Fitting an antibody to an acidic patch on ZapA

A surface rich in glutamate and glutamine is comfortable in water, and a binder that covers it must replace the hydrogen bonds that the water supplied. That was the problem posed by this site on the cell division protein ZapA from Thermoanaerobacteraceae, where a polar helix lies beside a stretch of beta strand.

The ZapA sequence: MSEKNRVEVEIAGEPYVLVSEEPVEHVQKVAQLVHEKIREMRRRNPRLPLNRAVVLAALNIANEYLKLKESYDSLVRMIEKEGGQ

The starting antibody Fv: VH: DVQLQESGPSLVKPSQTLSLTCSVTGDSISYFLLSWIRKFPGNRLEYMGYVTQSGVTNYNPSLKSRISITRDTSKNQYYLDLNSVTTEDTATYYCANFGGDYWGQGTLVTVSA VL: DIVLTQSPATLSVTPGNSVSLSCRASQSVRNYLHWYQQKSHESPRLLIKAASERMSGIPSRFSGSGSGTDFTLSINSVETEDFGMYFCQQGYSLPLTFGGGTKLEIK

Co-folded model of the target and the binder:
């Protein structure tokens, strides 16, 4: 049985309770990343409504994830080719 | 860079409320969590809890009925209230950021009749 | 609560010698284990975060290793300024907890 951590975080001025198997420090770091990304979207466009800033932040995070995943997959393929030779 | 400093009374009577202030100065940090930690006689450290700038808290369950951590963002100050103290609450109290990079100098609070 | 057991409780060493300090967790904390130094009349100072990441400004004679439940802080060629208390602290689950400490003292 995995123990779950119950962590209260703040994202863009709102409290959330996150329950997960992830470490407390990791959960706080995830919350910090999302919070900072939302603030970045609103800084770039101060008239941006919060709900749209959240969507843009999510899209930016997803884009960064896909770029990192592509880089990771490319590195894995390179290592496998070197090992297969 | 951030600087932290604790202030408050050094002597508190049993059954009273221990109240401390942490003043935060220096560079602004966009996401800041403030923690309270205490060190008992005999060098035992206890993590008491932490708070976000908007007031979301996480408390040590052993203290949850007695502890309150609050803040005043306009003064950049954070507060610890510990109710119903006993001599077992005698300790040096520290404020620190959640990551532990920045600590106040600590303040000794003695609980004695 | 995750209990962190530090050993030895006291470690006497002649300056110039190397030492290792142990921290054992009652359950896995993965690499969410941090090391602090506290000298007399000073606040704790973060030395190592995430088991092995030395903080900026910490001398290279300090190093950390381990993961899961078993962690080591190593000090190569101990200097006189290194004497004091050493604590481990876990960031894995609430409540966050500290070990009981190891006192490093001059032999």
């Amino acid at each position: 049985m995995s123990e779950k951590n119950r962590v209260e975080v703040e994202i863009a001025g709102e409290p959330y309770v996150l329950v997960s198997e992830e470490p407390v420090e990791h959960v706080q770091k995830v919350a910090q990343l999302v919070h900072e990304k939302i603030r970045e979207m609103r800084r770039r466009n101060p008239r941006l409504p919060l709900n749209r800033a959240v969507v843009l932040a999510a899209l930016n995070i997803a884009n960064e994830y896909l770029k990192l995943k592509e880089s990771y997959d490319s590195l894995v393929r390179m290592i496998e080719k070197e090992g297969g030779q | 860079d951030v600087q932290l400093q604790e202030s408050g009374p050094s002597l508190v009577k049993p059954s009273q409320t221990l109240s401390l202030t942490c003043s935060v100065t220096g560079d602004s940090i966009s996401y800041f969590l403030l923690s309270w930690i205490r060190k008992f006689p005999g060098n035992r450290l206890e993590y008491m809890g932490y708070v976000t700038q908007s007031g979301v808290t996480n408390y040590n369950p052993s203290l949850k009925s007695r502890i309150s951590i609050t803040r005043d963002t306009s003064k950049n100050q954070y507060y610890l209230d510990l109710n119903s103290v006993t001599t077992e609450d005698t300790a040096t109290y520290y404020c620190a950021n959640f990551g532990g990079d920045y600590w106040g100098q600590g303040t000794l609070v003695t609980v004695s009749a | 609560d995750i209990v962190l057991t530090q050993s030895p409780a006291t470690l006497s060493v002649t300056p110039g010698n190397s030492v290792s300090l142990s921290c054992r967790a009652s359950q896995s904390v993965r690499n969410y284990l941090h090391w602090y130094q506290q000298k007399s009349h000073e606040s704790p100072r973060l030395l190592i975060k995430a088991a092995s990441e030395r903080m900026s400004g910490i001398p290279s004679r300090f190093s950390g290793s381990g993961s899961g439940t078993d962690f080591t802080l190593s000090i190569n060629s101990v200097e006189t300024e290194d004497f004091g208390m050493y604590f481990c602290q876990q960031g894995y689950s609430l409540p966050l907890t500290f070990g009981g400490g190891t006192k490093l003292e001059i032999k």

Nothing here was measured: all structures were computed, and each outcome was inferred from the predicted interface. Numbering runs sequentially along each chain. Antibody residues carry a VH or VL label, and the rest belong to ZapA.

The starting Fv served as the first working design. One variant changed VH serine 54 to arginine and VL glycine 91 to tyrosine, and its predicted affinity was far lower. VH Ser54 had hydrogen-bonded to Glu10 through both side chain and backbone, while VL Gly91 had bonded backbone to backbone with Glu25. Large side chains may have crowded these close approaches, but the modelled complex was too uncertain to show it.

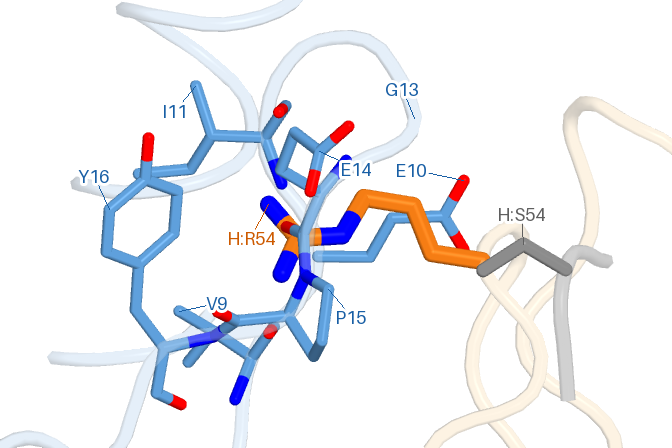
VH serine 54 to arginine is overlaid on the earlier pose near Glu10 and Pro15, with the old side chain gray, the new one orange and ZapA residues blue. Each close-up shows one of several predicted models, with close polar atoms joined by dashes; the text counts only contacts that most of the models share.

Changing VH tyrosine 50 to phenylalanine and VH threonine 52 to phenylalanine was predicted to weaken binding. Each substitution removed a hydroxyl, from residues that had hydrogen-bonded to Gln28 and Glu10 respectively. No reliable arrangement emerged, though stranding those polar partners was a plausible cost.

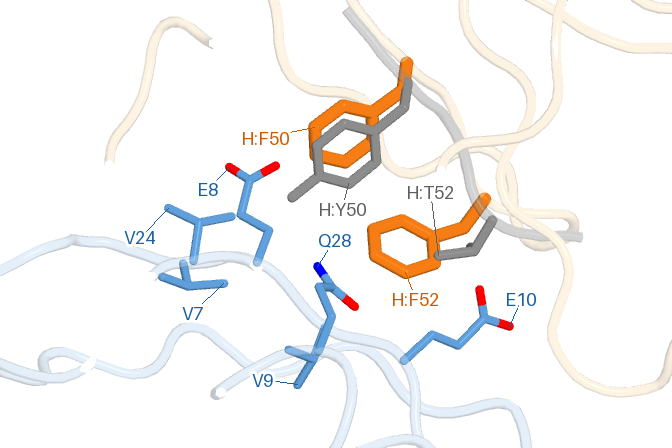
VH tyrosine 50 and threonine 52, each changed to phenylalanine, appear with Glu10 and Gln28.

With VH tyrosine 31 to serine and VL leucine 94 to tyrosine, the Fv scored far below the working design. VH Tyr31 had lain against Ala31, Gln32 and His35 on the helix while bonding to the Glu10 backbone, a span that serine is probably too short to cover. VL Leu94 had rested on Val24. Neither replacement could be placed with confidence.

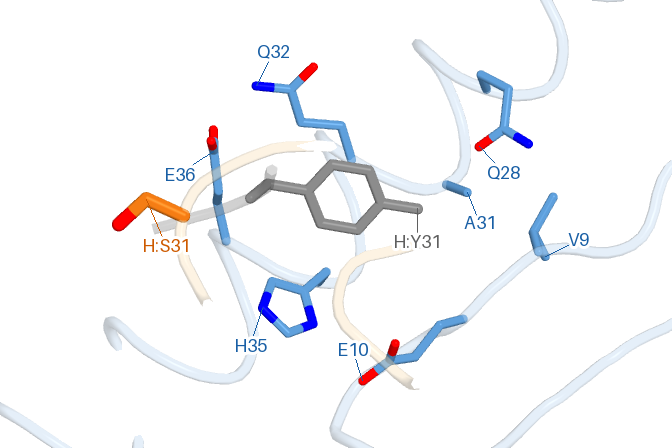
VH tyrosine 31 to serine is overlaid on the earlier pose beside Glu10, Gln32 and His35.

Substituting VL tyrosine 32 to glycine and VL tyrosine 92 to leucine was predicted to be very damaging. Both tyrosines had touched Pro23, and VL Tyr32 had also covered Glu25 and His26. Aromatic rings pair well with proline, so losing them may have loosened this end of the interface, although the new geometry was unresolved.

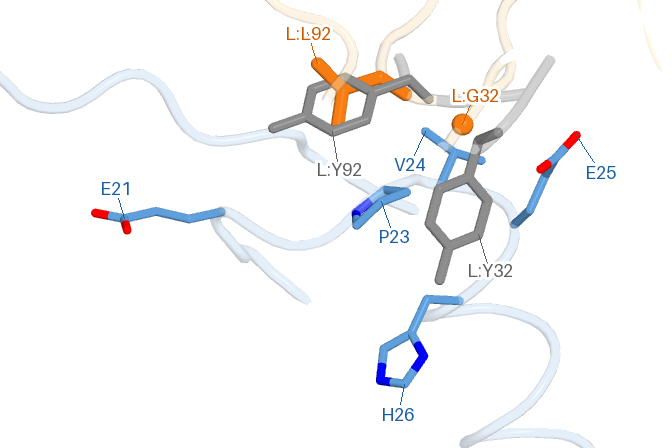
VL tyrosine 32 to glycine and VL tyrosine 92 to leucine are shown around Pro23, Glu25 and His26.

Another variant combined VH tyrosine 50 to serine with VH phenylalanine 98 to threonine and was predicted to bind much worse. VH Tyr50 had bonded to Gln28, and VH Phe98 had pressed against both Gln28 and Glu25. The shorter side chains probably could not reach as far, but there was no dependable structure to check.

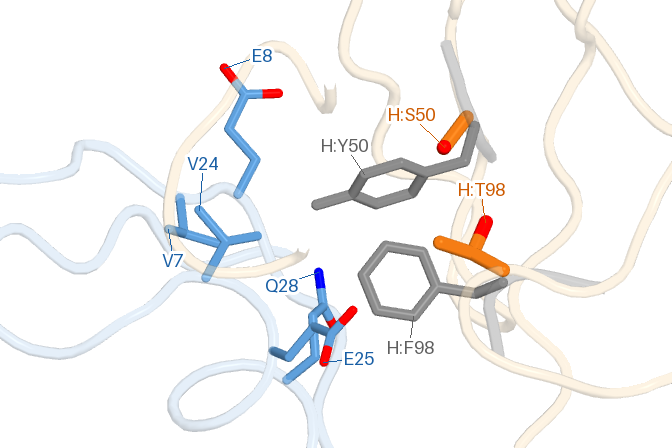
VH tyrosine 50 to serine and VH phenylalanine 98 to threonine are overlaid on the earlier pose near Glu25 and Gln28.

For VH phenylalanine 98 to leucine with VL tyrosine 92 to phenylalanine, predicted affinity was much lower. VL Tyr92 had bonded to Asn5 and Val24 through its backbone, which phenylalanine could also do. That cast some suspicion on the ring lost from VH Phe98, though the uncertain complex left either substitution a possible cause.

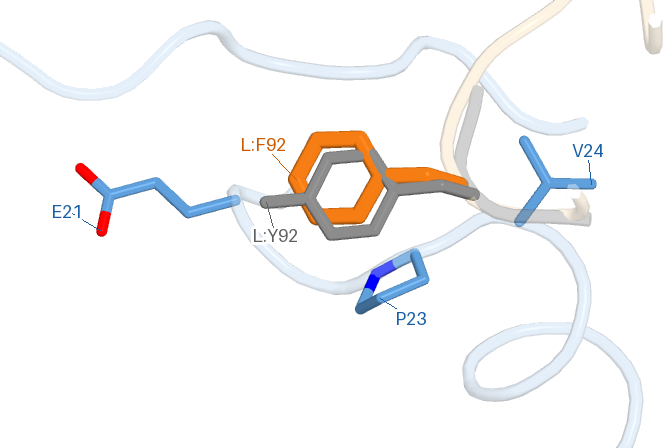
VL tyrosine 92 to phenylalanine is drawn with Glu21, Pro23 and Val24.

Pairing VL glutamine 27 to asparagine with VL glycine 91 to tyrosine was predicted to weaken binding greatly. VL Gln27 had only grazed Glu3, so the likelier culprit was a ring forced in where VL Gly91 had met the Glu25 backbone. The prediction offered no trustworthy view of the new contacts.

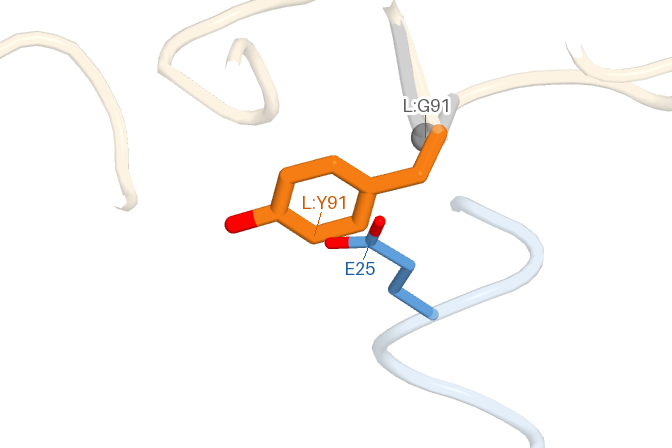
VL glycine 91 to tyrosine is overlaid on the earlier pose next to Glu25.

The variant carrying VH leucine 33 to arginine and VL tyrosine 32 to leucine scored far below the working design. VH Leu33 had sat against Gln28, where a long charged side chain may have been hard to bury. Leucine also lacks the flat face that VL Tyr32 had offered Pro23 and His26. Where either new residue settled was unclear.

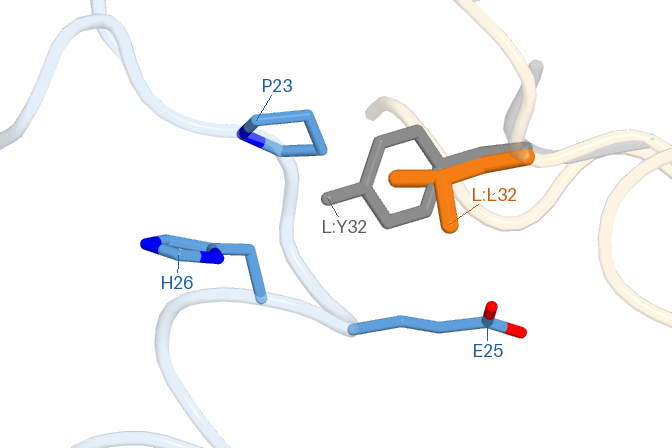
VL tyrosine 32 to leucine is shown beside Pro23, Glu25 and His26.

Changing VH tyrosine 31 to leucine and VH phenylalanine 98 to histidine lowered predicted affinity. VH Leu31 made no lasting contact, and VH His98 hydrogen-bonded to Gln32 in place of the old packing against Glu25 and Gln28. VH Phe32 took over the helix surface at Ala31, Gln32 and His35. However, the bonds from VH Ser30 to Glu36, VH Tyr50 to Gln28 and VH Asn58 to the Glu8 backbone disappeared, suggesting that the rearrangement cost more than it recovered.

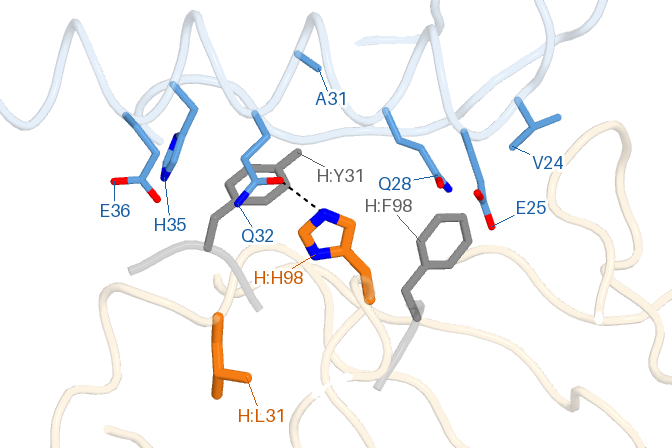
VH tyrosine 31 to leucine and VH phenylalanine 98 to histidine appear with Glu25, Gln28, Gln32 and His35.

Together, VH tyrosine 31 to arginine and VH tyrosine 50 to phenylalanine were predicted to be severely damaging. They removed the ring lying along the helix and the hydroxyl serving Gln28. Arginine might seem a natural partner for an acidic surface, but no convincing binding mode was found.

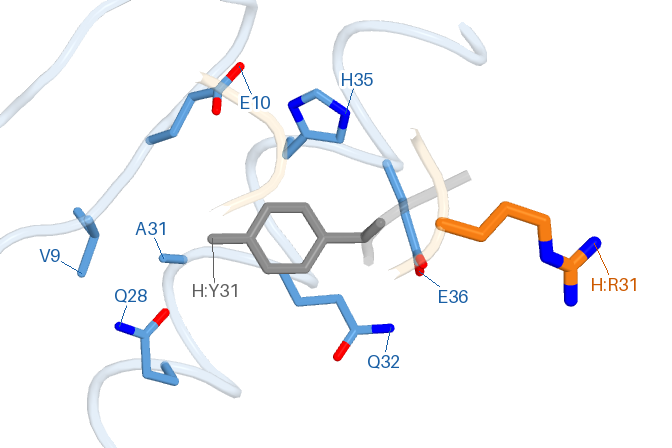
VH tyrosine 31 to arginine is overlaid on the earlier pose near Glu10, His35 and Glu36.

With VH glutamine 53 to glutamate and VL leucine 94 to lysine, predicted affinity was higher. VH Glu53 merely brushed Glu10, as the glutamine had. VL Lys94 traded the leucine's contact with Val24 for a hydrogen bond to the Arg6 backbone, while VL Leu96 took up the packing on Val24. VH Ser54 lost its packing against Glu10 but kept its hydrogen bonds. The long, flexible lysine may have helped by reaching the strand, although its effect was not isolated. Both substitutions entered the working design.

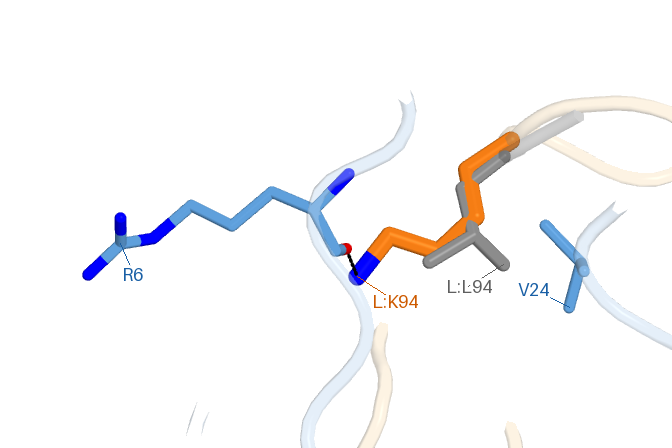
VL leucine 94 to lysine is drawn with Arg6 and Val24.

On that background, VH threonine 52 to isoleucine plus VL leucine 96 to isoleucine was predicted to bind far worse. Isoleucine cannot supply the hydroxyl that VH Thr52 had offered Glu10, and moving the branch point of VL Leu96 may have spoiled its fit to Val24. The modelled complex was too doubtful to distinguish these explanations.

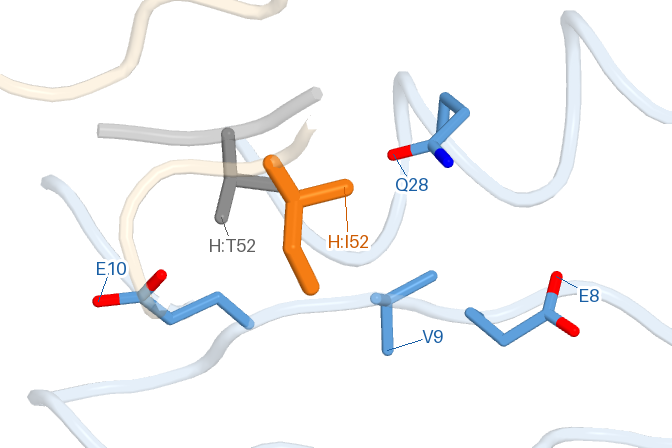
VH threonine 52 to isoleucine is shown near Glu8, Val9 and Glu10.

Substituting VH threonine 57 to serine and VH phenylalanine 98 to proline sharply lowered predicted affinity. VH Thr57 had scarcely reached Glu8. Proline, which removed the aromatic ring against Glu25 and Gln28 and constrains a loop's backbone, seemed the more probable cause, though the new contacts could not be established.

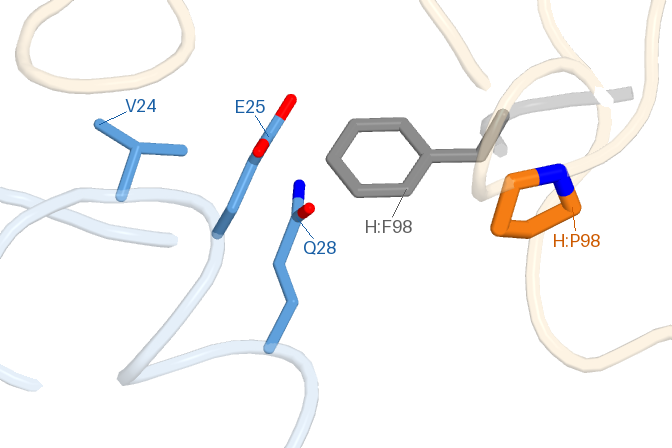
VH phenylalanine 98 to proline appears beside Val24, Glu25 and Gln28.

A variant with VH serine 30 to tyrosine and VL tyrosine 32 to asparagine scored far below the working design. VH Ser30 had hydrogen-bonded to Glu36 and Arg39, and a tyrosine hydroxyl may have overshot them. Asparagine probably covered less of Pro23, Glu25 and His26 than VL Tyr32 had. The Fv's placement remained uncertain.

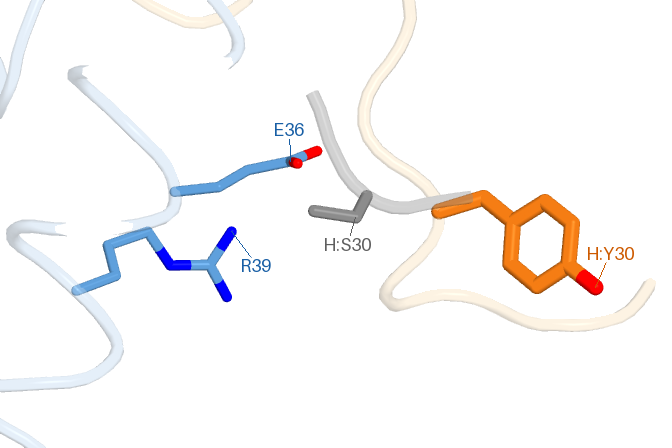
VH serine 30 to tyrosine is overlaid on the earlier pose with Glu36 and Arg39.

Combining VH phenylalanine 98 to glutamine with VL tyrosine 92 to phenylalanine was predicted to weaken binding severely. Glutamine could in principle bond to Glu25 or Gln28, but no credible structure showed this. Leucine had fared similarly beside the same VL substitution, so the missing VH ring, the missing VL hydroxyl or both could have been responsible.

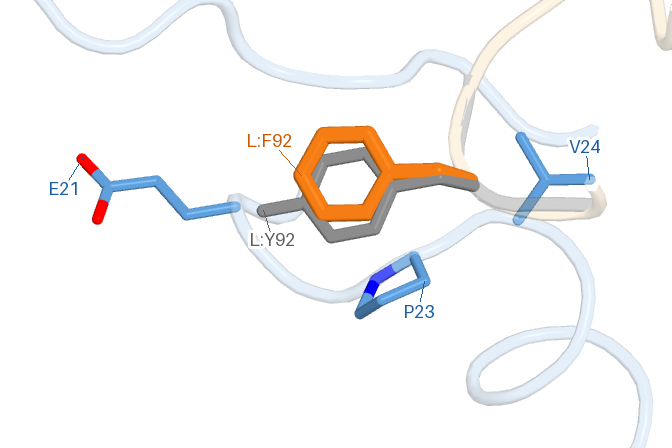
VL tyrosine 92 to phenylalanine is shown alongside Glu21, Pro23 and Val24.

Changing VH serine 54 to phenylalanine and VL glycine 91 to tyrosine was predicted to be highly damaging. The original residues had bonded to Glu10 and the Glu25 backbone, and their replacements could not be located reliably. VL Tyr91 had now scored poorly with three different partners, which suggested little room at that position.

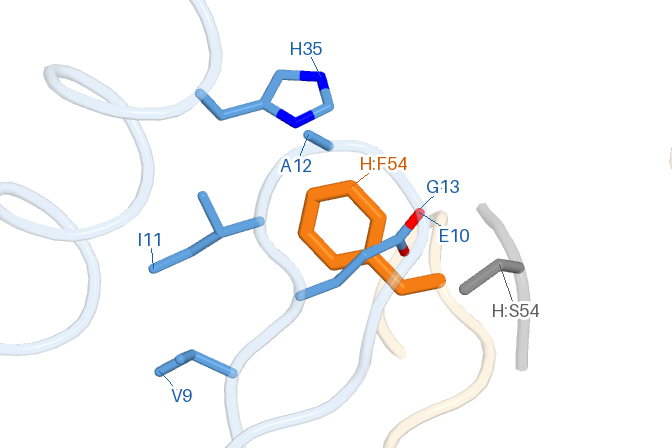
VH serine 54 to phenylalanine is overlaid on the earlier pose near Glu10, Ile11 and His35.

The combination of VH threonine 52 to serine and VH serine 54 to glycine was predicted to strengthen binding. VH Ser52 kept both the hydrogen bond and the packing with Glu10. VH Gly54 gave up its side-chain bond to Glu10 but retained the backbone one, and VH Ser30 regained a backbone bond to Arg39. A trimmer loop may have settled more easily around the glutamate, though the contacts alone did not explain the gain. Both substitutions were kept.

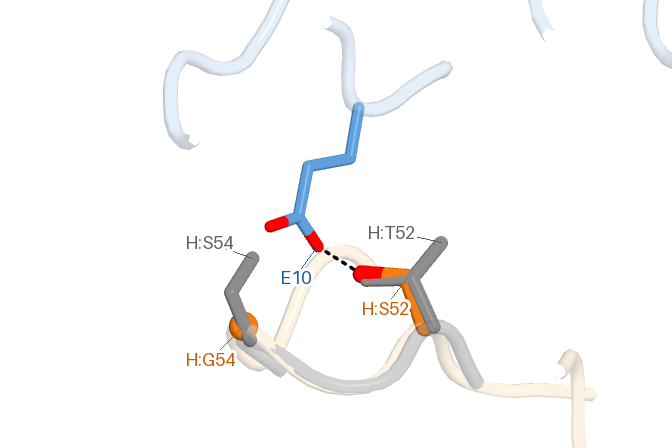
VH threonine 52 to serine and VH serine 54 to glycine are drawn with Glu10.

The best design overall thus carried VH Ser52, VH Glu53, VH Gly54 and VL Lys94. It was predicted to bind far better than the starting Fv, with moderate confidence in the modelled interface.

Its sequence: VH: DVQLQESGPSLVKPSQTLSLTCSVTGDSISYFLLSWIRKFPGNRLEYMGYVSEGGVTNYNPSLKSRISITRDTSKNQYYLDLNSVTTEDTATYYCANFGGDYWGQGTLVTVSA VL: DIVLTQSPATLSVTPGNSVSLSCRASQSVRNYLHWYQQKSHESPRLLIKAASERMSGIPSRFSGSGSGTDFTLSINSVETEDFGMYFCQQGYSKPLTFGGGTKLEIK

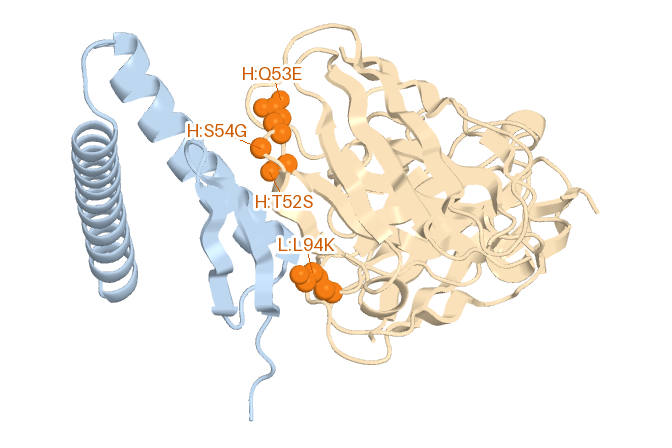
The whole final complex shows ZapA in pale blue and the Fv in pale orange, with side chains that differ from the start as orange spheres.

Along the ZapA strand, the predictions favored well-placed hydrogen bonding groups: a small hydroxyl at VH 52 and a glycine backbone at VH 54 for Glu10, VH Asn58 for the Glu8 backbone, and lysine at VL 94 for the Arg6 backbone. Over the helix and the loop before it, they favored keeping the aromatic VH Tyr31, VH Tyr50, VH Phe98, VL Tyr32 and VL Tyr92. VH Ser30 served Glu36 and Arg39, while VL Arg30 and VL His34, neither of which was varied, paired with Glu22 and Glu25.

Because substitutions came in pairs, the warnings are tentative. The predictions argued against bulk at VL 91, against larger nonpolar residues at VH 52, and against stripping rings or hydroxyls from the contacting aromatics. Every variant that added an arginine also scored far lower, so positive charge alone appeared insufficient. The favored binder covered the helix with rings and met Glu10 with small residues able to donate hydrogen bonds.